A helical minibinder against DprA-like DNA processing chain A

An arginine projects from a helix of the target, DprA-like DNA processing chain A, offering a positive charge at its tip and a greasy stem beneath. A 66-residue minibinder covers it and the hydrophobic surface nearby. All structures and binding effects here are computed estimates that experiments would have to confirm.

The target sequence, possibly one domain of the protein, is: MKRILITGGRDWTDVTRIGWALRDLWIDWGEPTDAILVEGECPHGGADIIARDVWLSRGYPVERVPANWKELGKAAGPYRNQLMVDRGADMCLAFPTAKSRGTWDCVRRARDAGIPIRIYHADGTYEEEYP

The starting binder is: LSKQQFIDVVDAIFEYDSQTPERKSVFDQLAVAYNKAVAGIAAGRPSEADEQEVDRLMAEFKRLMQ

The two are predicted to dock like this:
Amino acid sequence: MKRILITGGRDWTDVTRIGWALRDLWIDWGEPTDAILVEGECPHGGADIIARDVWLSRGYPVERVPANWKELGKAAGPYRNQLMVDRGADMCLAFPTAKSRGTWDCVRRARDAGIPIRIYHADGTYEEEYP
Amino acid sequence: LSKQQFIDVVDAIFEYDSQTPERKSVFDQLAVAYNKAVAGIAAGRPSEADEQEVDRLMAEFKRLMQ
Repeated sequence: MKRILITGGRDWTDVTRIGWALRDLWIDWGEPTDAILVEGECPHGGADIIARDVWLSRGYPVERVPANWKELGKAAGPYRNQLMVDRGADMCLAFPTAKSRGTWDCVRRARDAGIPIRIYHADGTYEEEYP
Repeated sequence: LSKQQFIDVVDAIFEYDSQTPERKSVFDQLAVAYNKAVAGIAAGRPSEADEQEVDRLMAEFKRLMQ
């Protein structure tokens, strides 16, 4: 069962870019029906919510890992990012924006864990990092 | 933008067939128009013209898919 870790800016609005990123990975994996999308459930919208909605609209499963801001304050984001990475992923898709420091924190944690990464920059450029 | 428009755009992506230049051209325009409408809403500036353009391009795309 494949796991897709999503991270990205809460101000990301490019729906079709996320759609293509997910479709490309889905094609690469042979069009699985049981691949799980894992996302941090940012309540303000952005890449997490867009990716969740894309995956759900296809009828595929999502694992939501919200940050516990009430209990952990400023540490909630980094803690949630490490928790997602510790649960494991077969690919990390990252959608950074100029304002998204939490995205790069998650990418760093995924890299340290040996998770393959695809980075979709807001300017249209694309990067890959395989262990 | 409606839930159905979102579903339709996502389905178009996942079932994308670019084998005709016309289908590819219309889909590319639809993607640009859809993202523009979404960005405007996110900025607090929804645009009736942007939403109408999404509707127009979606109808054209669906016609081409036969």

That arginine is the target's R58. The binder's first helix lies against it and reaches the target's V54, W20 and R23, while its second helix meets the target's T13 to T16, where a loop enters a helix. Each round changes the incumbent, the best design so far, and is judged against it.

Round 1 tries D11->N in the first helix, where the binder's aspartate forms a salt bridge with the target's R58. The variant is predicted to behave much like the incumbent, which stays. Asparagine hydrogen-bonds to R58, apparently an adequate substitute in this design.

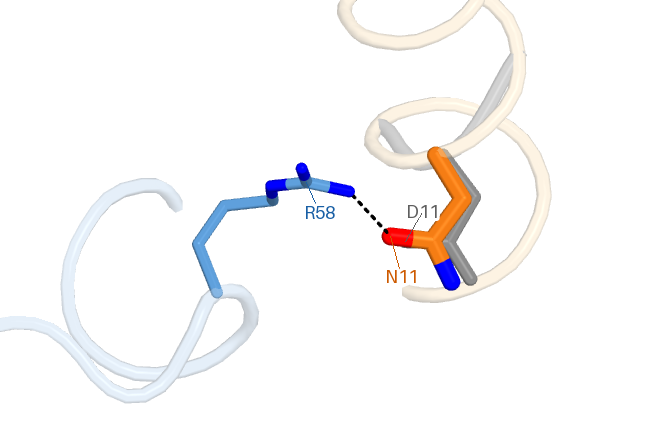
D11->N beside the target's R58, with the old side chain gray, the new one orange and target residues blue. The close-ups each come from a single predicted structure, whose polar contacts are dashed; a bond that most other predictions lack is treated as absent in the text.

Round 2 tries V10->R, replacing a valine that rests against the target's V54 and R58. If the binder takes this on, its engagement will likely be severely impaired. The arginine touches the target's S57 and R58 and hydrogen-bonds to S57, but leaves V54. The binder's D11 and E15 lose their salt bridges to R58, and its F6 loses the target's V15. A long cation probably fits poorly beside another arginine.

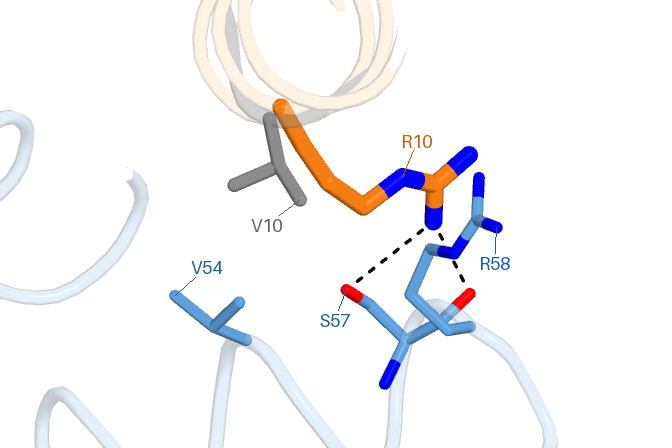
V10->R with the target's V54, S57 and R58.

Round 3 tries F6->V in the first helix, removing a ring that lies against the target's V15, D53 and V54. The predicted takeaway is that binding deteriorates. Valine makes no lasting contact, presumably for lack of reach, and the binder's V38 slips off the target's T13.

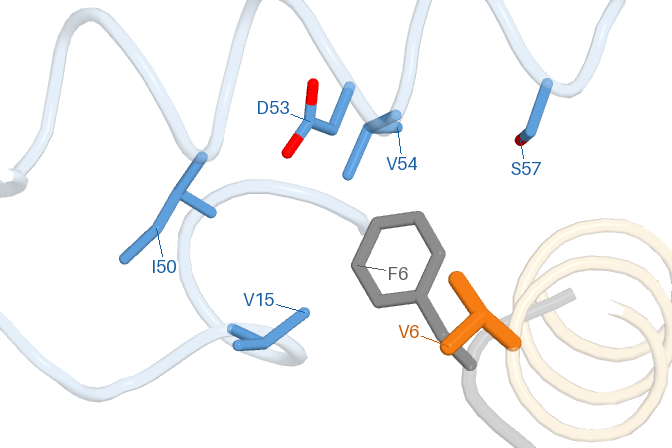
F6->V with the target's V15, I50, D53, V54 and S57.

Round 4 tries N35->H + A39->Y in the second helix. The asparagine hydrogen-bonds to the target's D14 and T16 and to the backbone of V15 and T16, while the alanine grazes the target's T13. What the pair produces in the model is essentially unaltered binding, so it is not kept. Histidine merely rests against D14, tyrosine still grazes T13, and the binder's V38 loses the target's V15. The contacts do not explain why losing those hydrogen bonds costs so little.

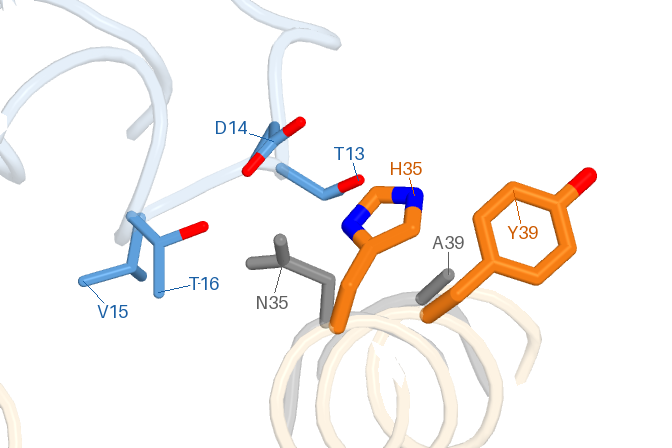
N35->H + A39->Y with the target's T13, D14, V15 and T16.

Round 5 tries F6->Y + F27->Y. The first ring covers the target's V15, D53 and V54, and the other, in the second helix, meets the target's W20. What this is expected to do, basically, is reduce binding. The binder's Y6 trades its packing for a hydrogen bond to the V54 backbone, while Y27 stays on W20 and adds a hydrogen bond. Contacts along the second helix also shift. Lost packing at position 6 is a plausible cause, though the pair cannot be separated.

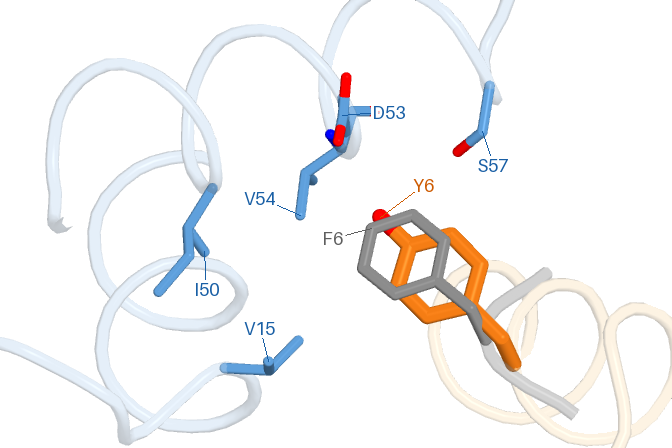
F6->Y with the target's V15, I50, D53, V54 and S57.

Round 6 tries Y34->L, where the binder's second helix leans on the target's V15. Predicted binding under this replacement is preserved, and the incumbent stands. Leucine holds the same contact, suggesting that a hydrophobic side chain can serve here without a ring.

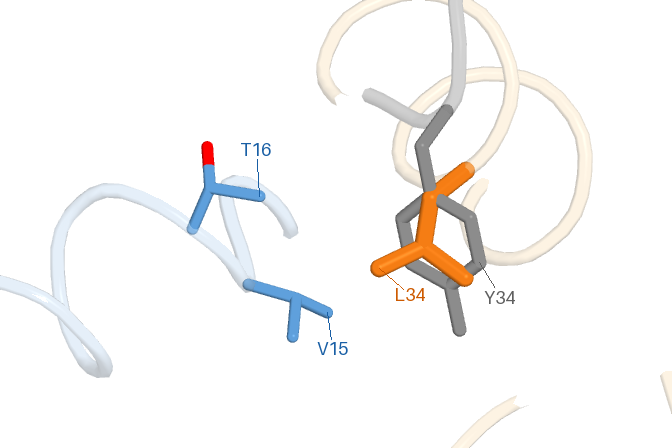
Y34->L with the target's V15 and T16.

Round 7 tries V38->A, trimming a second-helix valine that touches the target's T13 and V15. The variant behaves, by computation, as the incumbent's equal and is not adopted. Alanine only brushes T13, so the valine's contacts seem to contribute little.

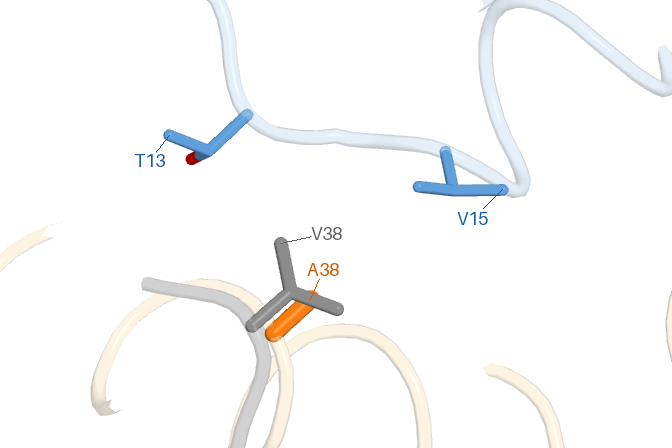
V38->A with the target's T13 and V15.

Round 8 tries I13->A in the first helix. The isoleucine nestles among the target's T16, G19, W20 and R23, and its backbone hydrogen-bonds to that arginine. With this replacement, engagement will likely be impaired. The backbone bond survives and the binder's F14 adds another, but the packing is gone, as are the binder's E15 salt bridge and V38 contact with the target's V15. Glycine has no side chain, so the target's G19 probably leaves a hollow that alanine cannot fill.

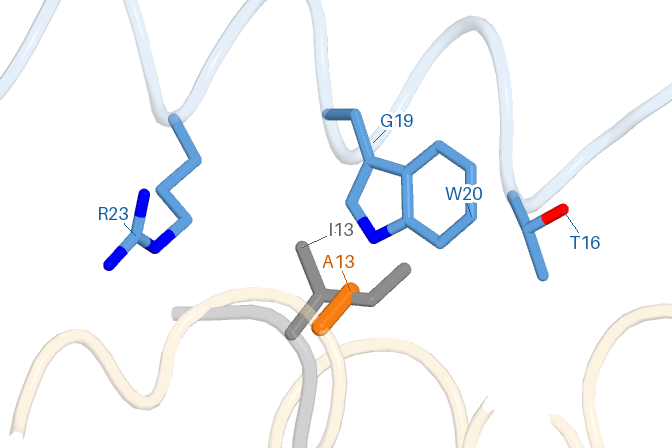
I13->A with the target's T16, G19, W20 and R23.

Round 9 tries F14->L + F27->T. The binder's F14, in the first helix, sits among the target's L22, R23, W26, V54, W55 and R58, and its F27 lies on the target's W20. The takeaway from the model is that binding deteriorates sharply. No reliable bound arrangement emerges, so there are no new contacts to read. Giving up both rings probably removes too much hydrophobic surface, but their separate shares are unknown.

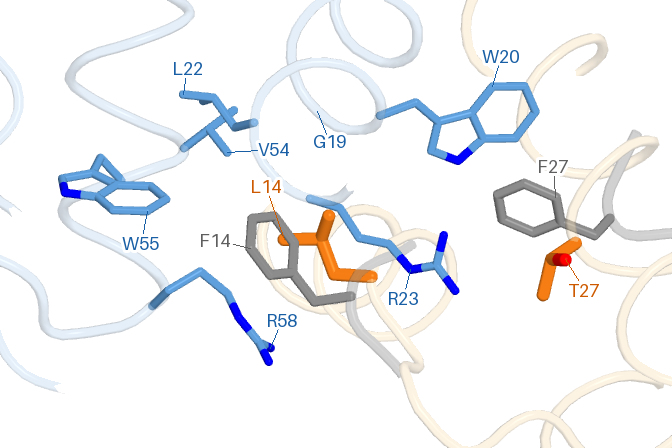
F14->L + F27->T with the target's G19, W20, L22, R23, V54, W55 and R58.

Round 10 tries I7->T, at a first-helix position with no consistent target contact. What it produces is tighter predicted binding, and this design becomes the incumbent. Threonine just brushes the target's S57. A small polar residue may suit this edge better than a greasy one, but so faint a contact does not account for the gain.

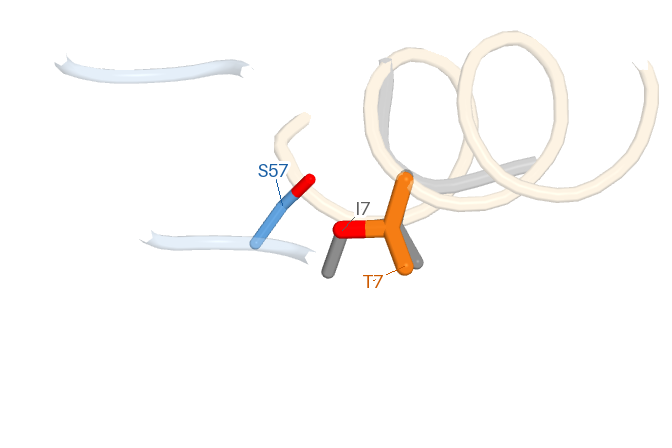
I7->T beside the target's S57.

Round 11 tries F6->Y + F14->L, altering the binder's rings on either side of the target's V54. The pair is predicted to reduce binding drastically. The model cannot place the binder with confidence, as in the earlier pair containing F14->L. That casts suspicion on the loss of this enclosed ring, although neither round isolates it.

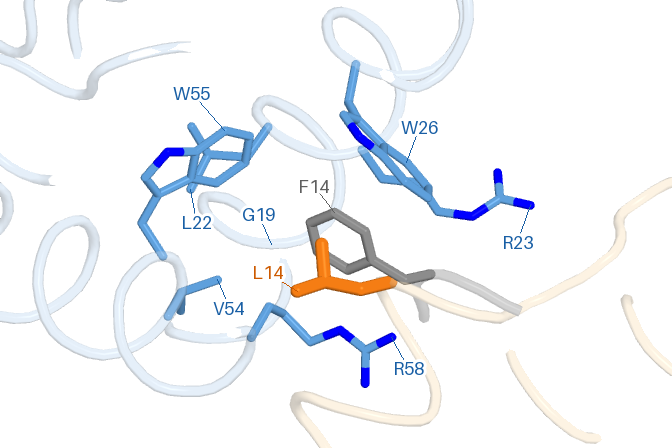
F14->L with the target's G19, L22, R23, W26, V54, W55 and R58.

Round 12 tries F6->I, again replacing the ring over the target's V15, D53 and V54. Modelled binding under this replacement is heavily impaired. Isoleucine finds no stable contact, and a new backbone hydrogen bond from the binder's Y16 to the target's R23 does not compensate. Greasiness alone seems insufficient without phenylalanine's reach and flat shape.

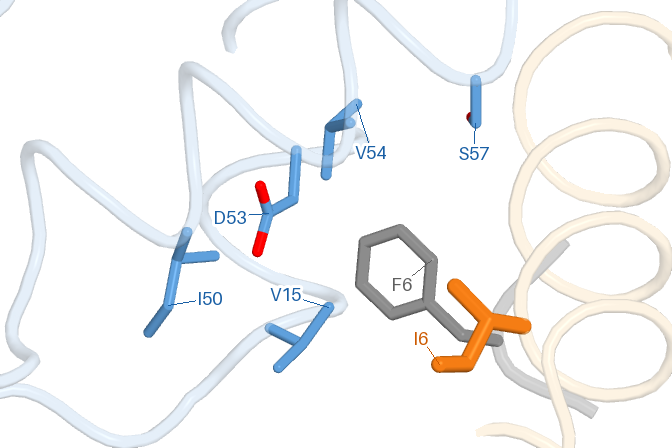
F6->I with the target's V15, I50, D53, V54 and S57.

Round 13 tries D11->N with the binder's T7 now in place, removing the salt bridge to the target's R58. The variant is predicted to behave as a compromised binder. Asparagine hydrogen-bonds to R58 just as in round 1, so the contacts do not explain the different result. The charge may matter to a degree that depends on the surrounding design.

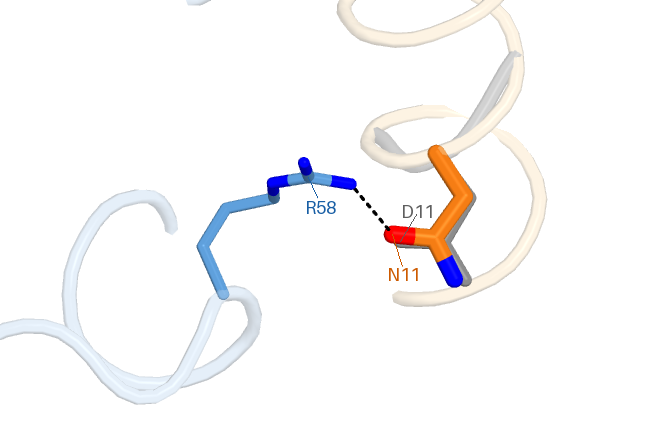
D11->N beside the target's R58.

Round 14 tries Y34->H + A39->G, at binder residues that lean on the target's V15 and skim its T13, respectively. If the binder takes on both, its engagement will likely be far weaker. Those contacts persist, but the binder's N35 loses its packing on the target's T16 and its bonds to the V15 and T16 backbone. Histidine is more polar than the tolerated leucine, and glycine can loosen a helix, so either could be responsible.

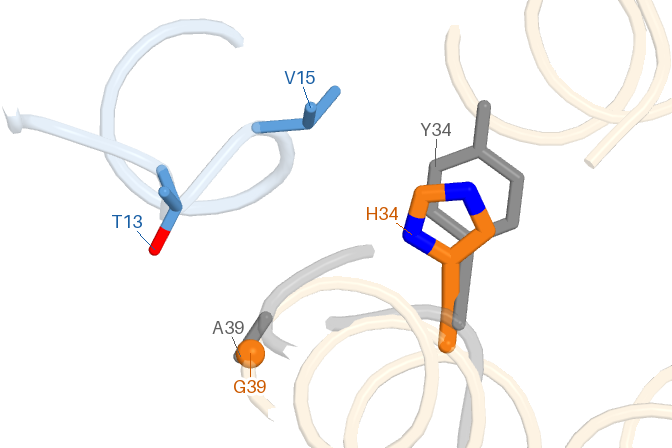
Y34->H + A39->G with the target's T13 and V15.

Round 15 tries I13->A on the present incumbent, shortening the side chain set among the target's T16, G19, W20 and R23. The computed takeaway is again that binding deteriorates. Only the backbone bond to R23 remains, and the binder's N35 loses some of its hold on the target's V15 and T16. The packing lost in both rounds is the likeliest cause.

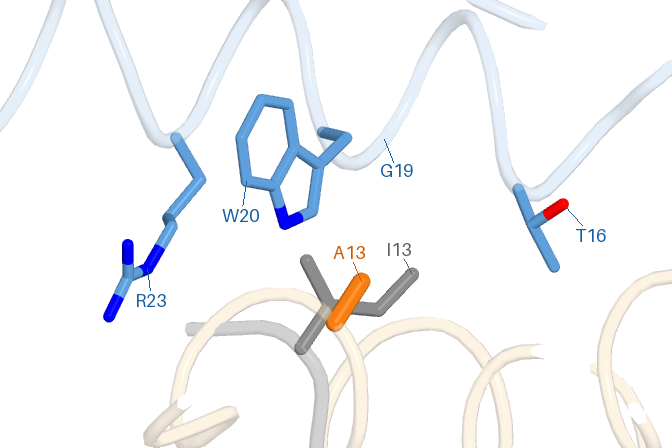
I13->A with the target's T16, G19, W20 and R23.

Round 16 tries V10->A, shrinking the binder's contact with the target's V54 and R58. What it produces is much weaker predicted binding. Alanine only skims those residues and S57, while the binder's Y16 gains a backbone bond to the target's R23. Taken with the arginine variant, this suggests a space that needs snug, nonpolar filling.

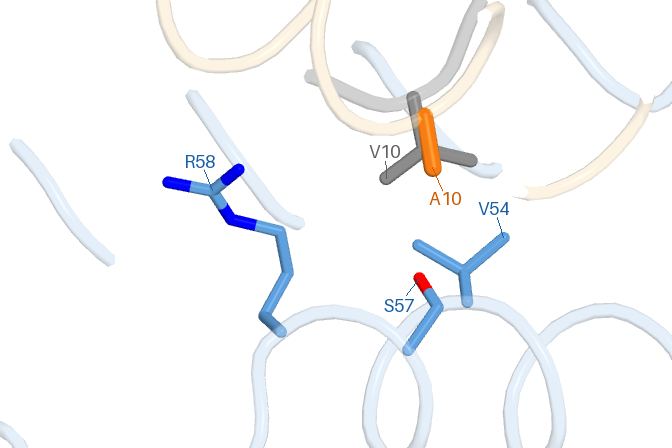
V10->A with the target's V54, S57 and R58.

Round 17 tries R23->Q + V38->I in the second helix. The binder's own R23 has no lasting target contact, and its V38 touches the target's T13 and V15. The pair is expected to boost binding, and it becomes the incumbent. Glutamine also stays clear of the target, isoleucine keeps the valine's partners, and the binder's I13 loses its backbone bond to the target's R23. Fuller packing or less positive charge near an arginine-bearing site might help, but neither replacement can be credited alone.

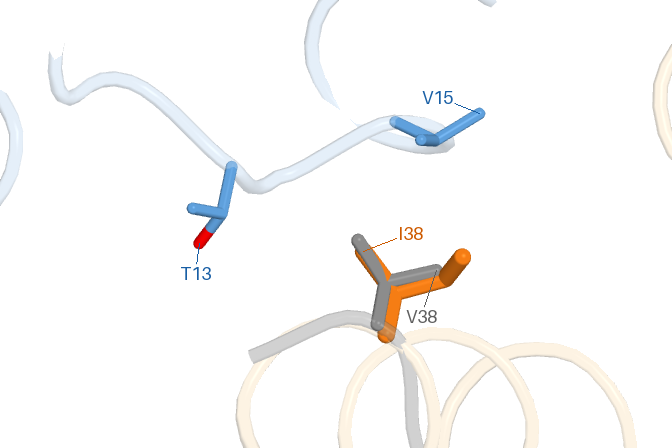
V38->I with the target's T13 and V15.

The best design overall carries I7->T + R23->Q + V38->I and is predicted to bind far better than the start. Its confidently modelled interface also shows a salt bridge from the binder's D17 to the target's R23, and the binder's A42 resting on the target's T13.

Its sequence is: LSKQQFTDVVDAIFEYDSQTPEQKSVFDQLAVAYNKAIAGIAAGRPSEADEQEVDRLMAEFKRLMQ

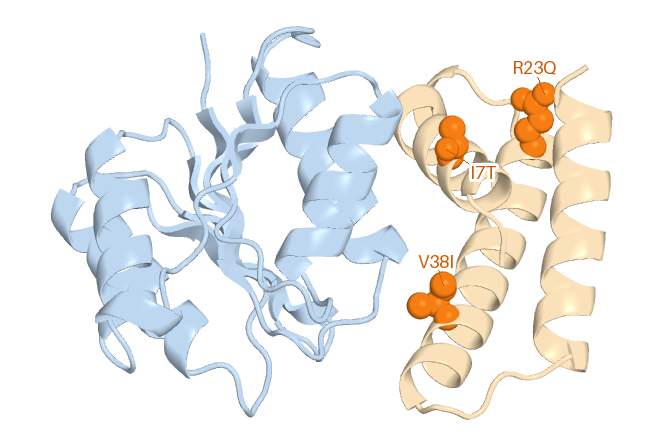
The whole final complex, with the target pale blue, the binder pale orange and side chains that differ from the start as orange spheres.

The predictions favor a closely fitted hydrophobic face on the binder's first helix: phenylalanine at 6 over the target's V15 and V54, valine at 10 against V54 and R58, and isoleucine at 13 beside G19 and W20. Phenylalanine at 14 also looks important, though it is only changed in pairs. Around that face, they favor acidic partners for the target's arginines, with aspartate the safer choice at binder position 11, and threonine at 7. The second helix appears more forgiving, accepting tyrosine or leucine at 34 and alanine or valine at 38, with isoleucine there and glutamine at 23 favored together. They argue against shrinking the first helix's hydrophobic residues, putting arginine at 10, combining histidine at 34 with glycine at 39, or trading close packing for an extra hydrogen bond.